Researcher: The surface this binder covers is a patch of strands and adjoining loops on a thioesterase domain-containing protein from Betaproteobacteria. The minibinder has 91 residues and lays two helices against it.

Target sequence: MKHLQAELAQPKQDFFGTHIPLMQHLGLQTVSSTEQEVITFLPWQACNANSRADVHGGTLMAILDFTLSAAARAQRPGSGMATIDMNSQFLLPARGDVWFKAQCLYLEGDTAYCEGGGYDEKERLLVKAAATFRVVRGS

Starting binder: SARRQAVMFESQIRFLGEILQLMKDNLDDPDTMAQFTRIADIAEAQAQAKKQAFFARRKEADFDPGKFRELEGRFGRAQEEKARIIAEFNQ

This is the structural model for those sequences.
Amino acid sequence: MKHLQAELAQPKQDFFGTHIPLMQHLGLQTVSSTEQEVITFLPWQACNANSRADVHGGTLMAILDFTLSAAARAQRPGSGMATIDMNSQFLLPARGDVWFKAQCLYLEGDTAYCEGGGYDEKERLLVKAAATFRVVRGS
Amino acid sequence: SARRQAVMFESQIRFLGEILQLMKDNLDDPDTMAQFTRIADIAEAQAQAKKQAFFARRKEADFDPGKFRELEGRFGRAQEEKARIIAEFNQ
């Protein structure tokens, strides 16, 4: 009972100005956000890994969805981003800590297009992603 | 819009370039080369589709013919590099 209550009462973590329960649950850390690039960091954790100790592809995609959308929000502060589509290519296994980098390449009207990737400590590209977002009203 | 299609075409060219670099770094590993060659074929097809989508908007006010020629040249060079890498692997 105390362990469950402690989990439910954990302090909210800020993710570039917003509380994102899923990113907090996954253990994501924010590194930097500029109009040119957003960087996030996922320390390796057993709870995010499959039976081969590789970080699950779904975990990588969830973090890329956030990190790419944050790149768009860096260019349009105060707006939300609704994912229209996202694609990922998984190139190498993620067997350790992963750095995510994203850029917003197009933002006009209500449409953003972003790209990014996940990199290991040797800066090898592990996973590549691109996504289209609809600019929506911020909360 | 023509400008958005240009951005998407450029992004696909860049992705193809990243895969080509992975191929170059793994020339001595046939299984990895086979995997990355399949991904490069897909990336090339995707870039070709984006080229056509960008050109299809050539009559739109935001279409930049100079940008199209620039990206067309970059894509062509990436296709040539892909061929060189595959030739080097096969000797």

Modeller: All structures and outcomes here are computed predictions, untested by experiment. Every mutation is in the binder, and each mutant is compared with the parent sequence, meaning the best design up to that point.

Researcher: Can you tell me whether R3->M with E18->A damages the interface?

Modeller: Yes, predicted binding suffers greatly. In the parent sequence, these first-helix residues both form salt bridges: R3 with target E108, and E18 with target K128. They also rest against target Y106 and L125, respectively. The mutant has no reliable pose. Losing the charges may be responsible, but this pair cannot show which mutation matters.

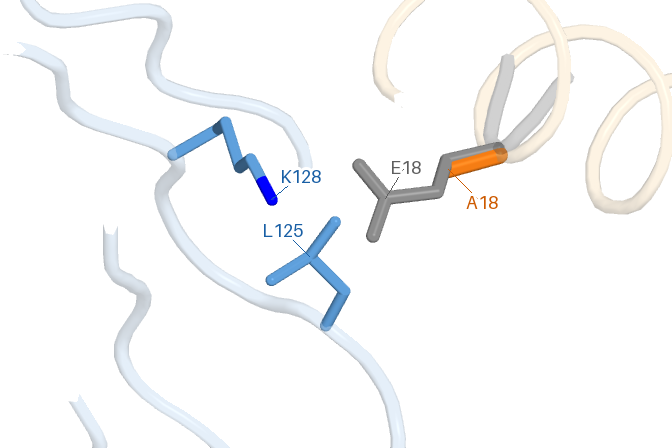
E18->A is overlaid on the parent pose near target L125 and K128, with the old side chain gray, the new one orange and target residues blue. Here and below, any dashes link polar atoms that lie close in one sampled model; the text follows the consensus of the predictions, so the two can differ.

Researcher: Is the F15->G mutant a weaker or stronger partner for the target?

Modeller: Much weaker, the prediction suggests. F15, on the first helix, lies against target Q89 and K128. Glycine removes that side chain and tends to loosen helices, either of which could explain why no dependable pose emerges.

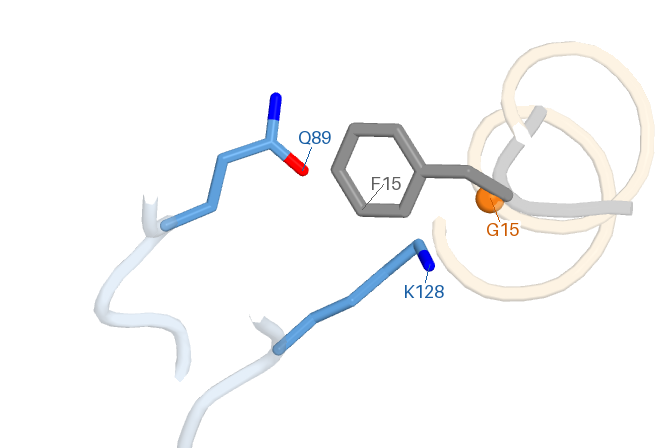
F15->G is shown with target Q89 and K128.

Researcher: Does R4->K make the association less stable?

Modeller: No, computed stability is about the same, so the parent sequence stays. Near the start of the first helix, lysine touches target Y106 and T111 just as arginine does, plausibly because both are long and positively charged.

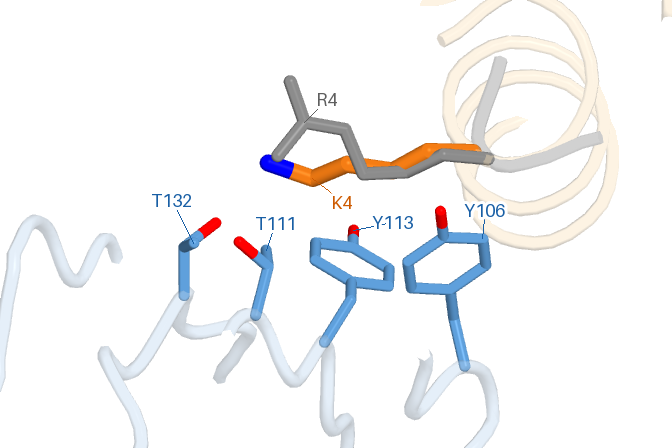
R4->K is shown with target Y106, T111, Y113 and T132.

Researcher: Relative to the parent sequence, is R14->V a tighter or looser binder?

Modeller: Far looser, as modelled. R14 reaches from the first helix to form a salt bridge with target E115. Short, uncharged valine cannot supply that pairing, which may be why the mutant's placement is uncertain.

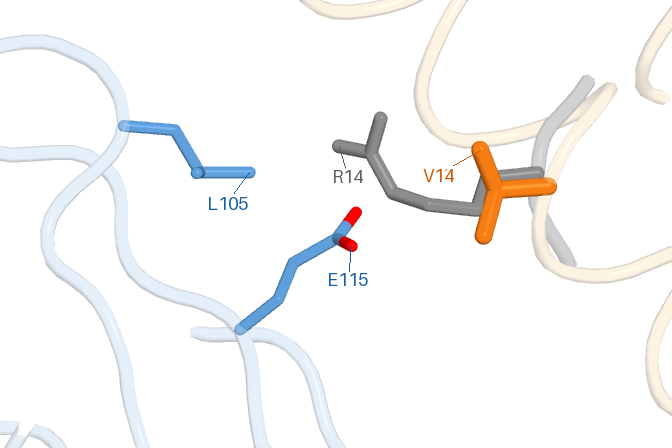
R14->V is shown with target L105 and E115.

Researcher: Would R14->P damage the interface?

Modeller: Yes, binding is expected to suffer, again without a trustworthy pose. Proline cannot pair with target E115 either, and it can distort a helix. The loss is smaller than with valine, a difference the contacts do not explain.

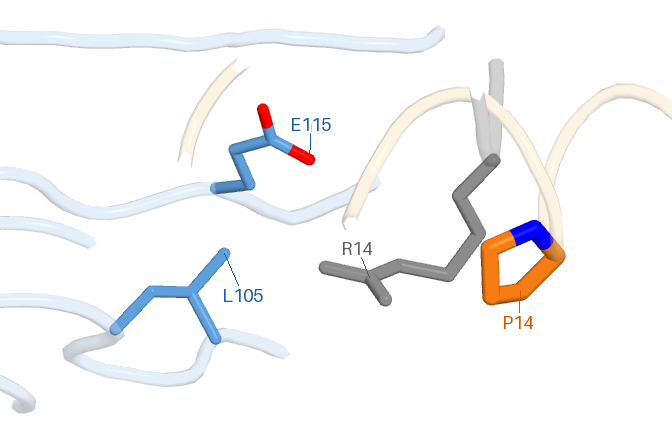
R14->P is shown with target L105 and E115.

Researcher: Does I39->Q make a weaker or stronger partner?

Modeller: Much stronger in the prediction, and it becomes the parent sequence. On the second helix, isoleucine leans on target L91. Glutamine instead lies against target Q89 and hydrogen-bonds to it and to the backbone of target F90. Binder I19 loses contact with target L91, but satisfying polar groups on this strand seems to outweigh that.

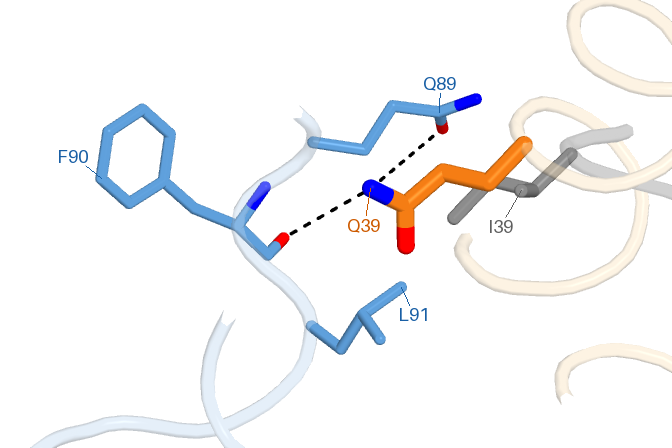
I39->Q is shown with target Q89, F90 and L91.

Researcher: Does F15->Y destabilize the association?

Modeller: Yes, the modelled association becomes far less stable. Tyrosine keeps the contacts with target Q89 and K128, but binder Q39 loses its hydrogen bond to target Q89. The added hydroxyl may disturb that polar arrangement.

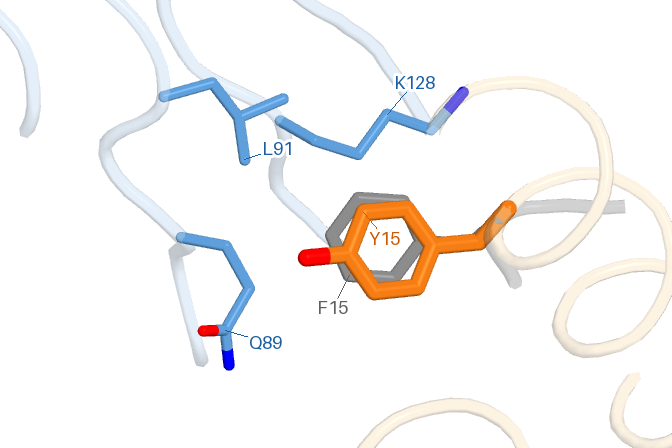
F15->Y is shown with target Q89, L91 and K128.

Researcher: Is F36->L tighter or looser than the parent sequence?

Modeller: Tighter, by prediction, and it is carried forward. On the second helix, F36 touches target L91 and L92, while leucine touches only L91. Binder F15 and I19 now reach target L91 too, and binder Q39 gains a backbone hydrogen bond with target Q89, although binder Q35 loses its bond to the target L91 backbone. The smaller side chain may let both helices settle around this loop.

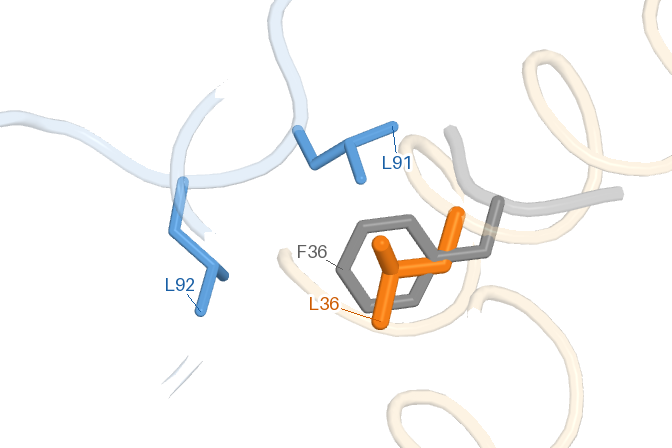
F36->L is shown with target L91 and L92.

Researcher: Can you say whether L36->H harms the interface?

Modeller: Yes, predicted binding suffers. Histidine trades leucine's packing against target L91 for a hydrogen bond to its backbone, and binder Q35 bonds there again. Binder F15 and I19 lose target L91, and binder Q39 loses its backbone bond with target Q89. Nonpolar packing appears more useful here than the added polar bonds.

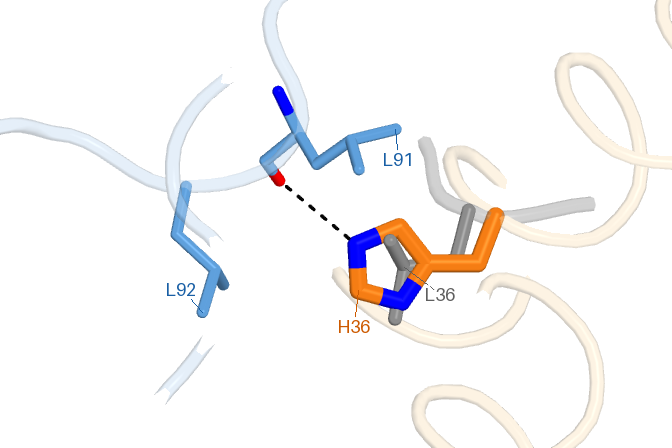
L36->H is shown with target L91 and L92.

Researcher: Is the mutant with R4->L and F15->L a weaker or stronger partner?

Modeller: Stronger, as computed, and both mutations enter the parent sequence. L4 keeps target Y106 and exchanges T111 for Y113, which binder V7 and S11 now also touch. L15 keeps target K128 but gives up Q89 and L91. Leucine plausibly suits the two tyrosine rings, but neither mutation can be credited alone.

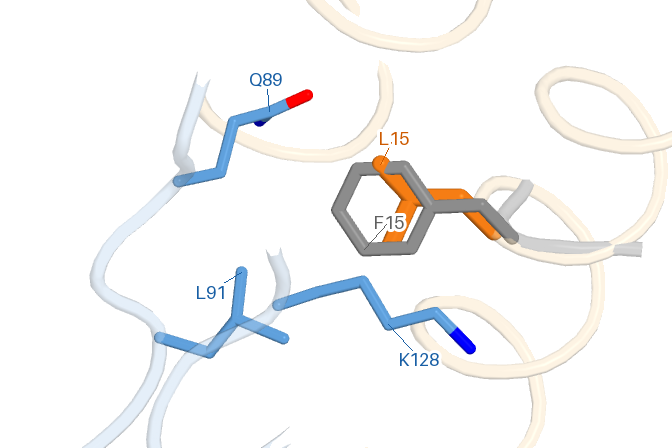
F15->L is shown with target Q89, L91 and K128.

Researcher: Do I19->V and L36->W together make the association less stable?

Modeller: Yes, far less stable in the model. Both original residues press against target L91, whereas valine only grazes it and tryptophan moves to target L92. Target Q89 also loses its hydrogen bonds with binder Q39 and its contact with binder I42, though binder E18 gains packing against target K128. Too little reach at 19, too much bulk at 36, or both could be responsible.

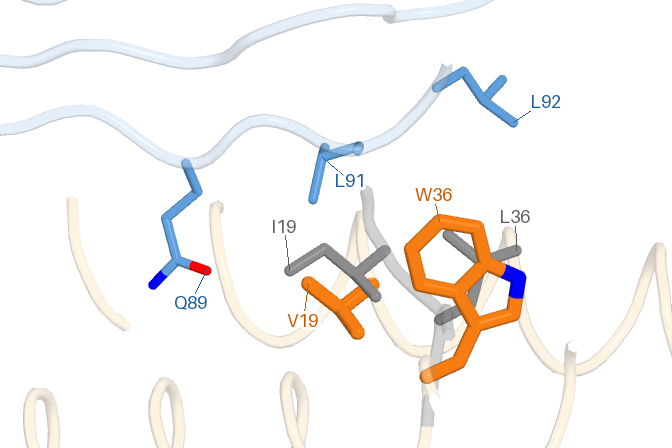
L36->W and I19->V are shown with target Q89, L91 and L92.

Researcher: Does M8->V bind more tightly or more loosely than the parent sequence?

Modeller: Neither; predicted affinity is about level, and M8 stays. Either side chain meets target Y113 from the first helix, so a shorter one seems sufficient. Binder L15 picks up a contact with target Q89, without evident benefit.

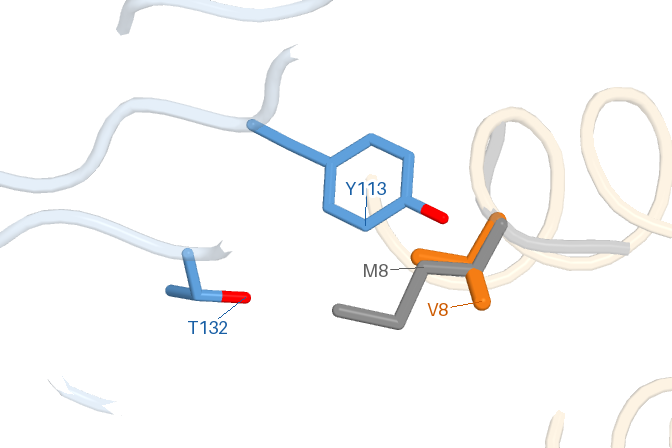
M8->V is shown with target Y113 and T132.

Researcher: Would R14->Y with T32->I damage the interface?

Modeller: Yes, binding is predicted to suffer. Tyrosine gives up the salt bridge to target E115 and finds no lasting contact. Position 32, on the second helix, only brushes target L92 before and after. The lost bridge is the likelier cause, given the other R14 mutants, though the two mutations are not separated here.

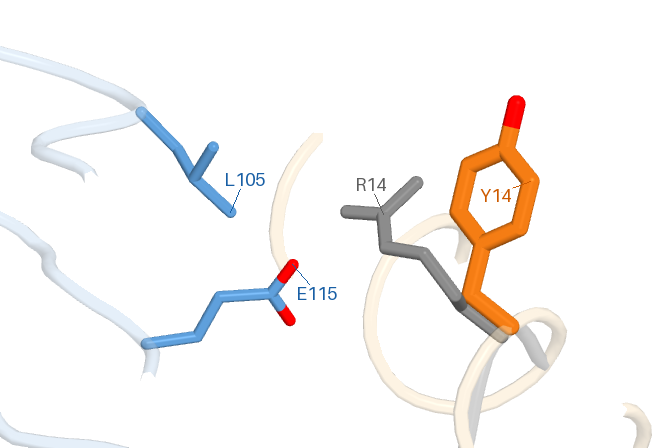
R14->Y is shown with target L105 and E115.

Researcher: Is E18->V a weaker or stronger partner?

Modeller: Much weaker, according to the prediction. Valine still touches target L125 but cannot form the salt bridge with target K128, and binder L36 loses contact with target L91. This suggests that position 18 needs its charge as well as its packing.

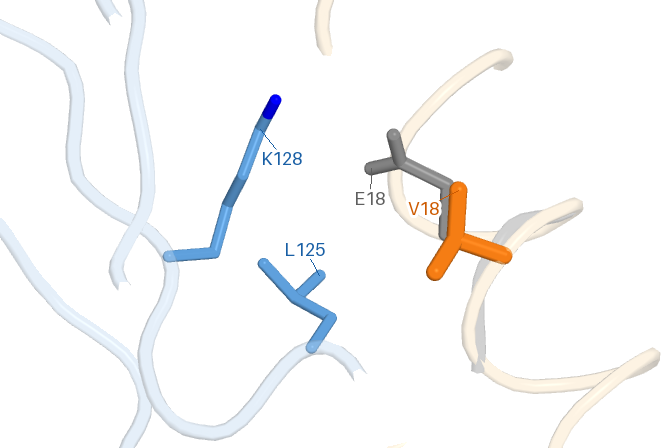
E18->V is shown with target L125 and K128.

Researcher: Does M8->K with I42->K make the complex less stable?

Modeller: No, modelled stability is about the same, and neither is kept. K8 still lies against target Y113, and K42, on the second helix, against target Q89. Lysine's hydrocarbon stem can probably stand in for the nonpolar side chains.

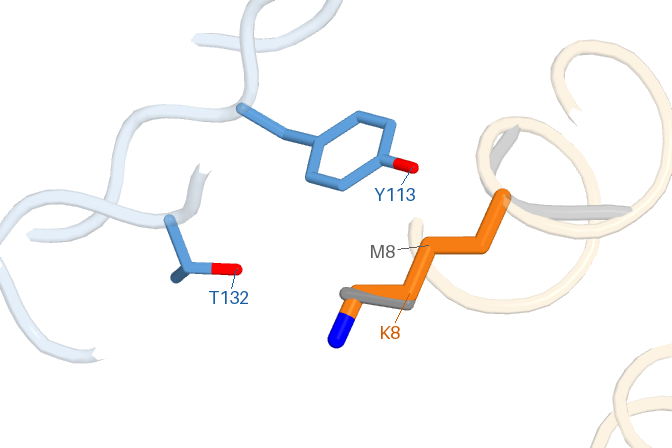
M8->K is shown with target Y113 and T132.

Researcher: Compared with the parent sequence, is R3->S tighter or looser?

Modeller: Neither; expected affinity roughly matches, and R3 stays. Serine loses the salt bridge to target E108 and hardly reaches target Y106, so those contacts seem dispensable. That points to E18->A as the likelier problem in the first mutant, although the parent sequence has since changed.

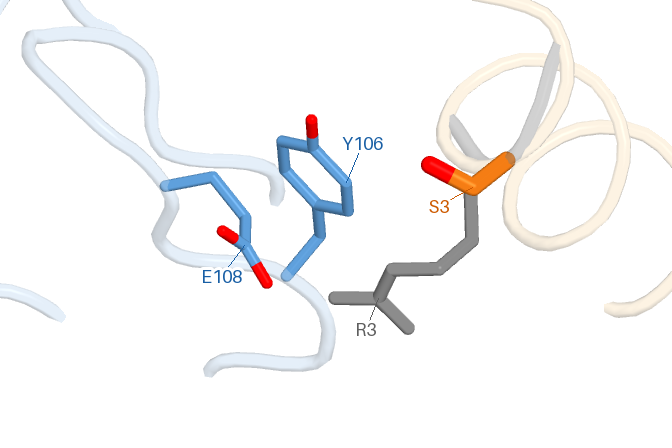
R3->S is shown with target Y106 and E108.

Researcher: Can you tell me whether L36->F damages the interface?

Modeller: Yes, computed binding suffers. Phenylalanine still touches target L91, binder Q35 regains its bond to that residue's backbone, and binder E18 gains packing against target K128. However, binder Q39 loses its backbone bond with target Q89 and its contact with target L91, while binder I42 parts from target Q89. The larger ring seems to unsettle the second helix.

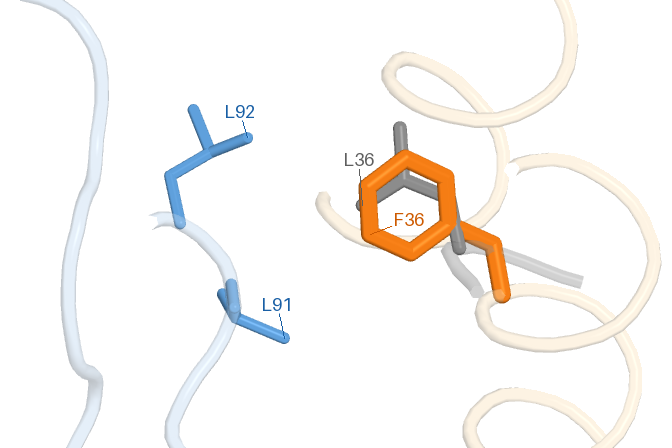
L36->F is shown with target L91 and L92.

Researcher: Which design ranks best overall?

Modeller: The one carrying R4->L, F15->L, F36->L and I39->Q. It is predicted to bind far better than the start, with a confidently modelled interface.

Final binder: SARLQAVMFESQIRLLGEILQLMKDNLDDPDTMAQLTRQADIAEAQAQAKKQAFFARRKEADFDPGKFRELEGRFGRAQEEKARIIAEFNQ

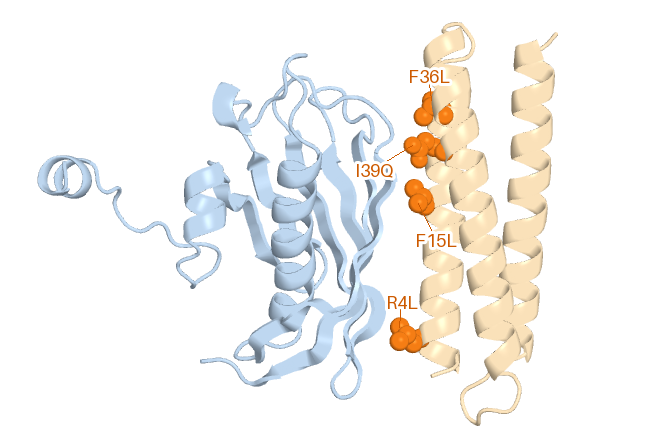
The whole final complex shows the target in pale blue, the binder in pale orange and side chains that differ from the start as orange spheres.

Researcher: What does this target want from a binder?

Modeller: On the first helix, the predictions favor complementary charges: R14 facing target E115 and E18 facing target K128. They favor leucines at 4 and 15, assessed only as a pair, with binder L4 and V7 covering target Y106 and Y113. On the second helix, they favor glutamine at 39, hydrogen-bonding to target Q89 and the F90 backbone, and leucine at 36, joining binder I19 and L22 around target L91.

Binder positions 3, 8 and 42 tolerate some substitution. The predictions argue against removing the charge at 14 or 18, placing glycine or tyrosine at 15, or putting an aromatic ring at 36.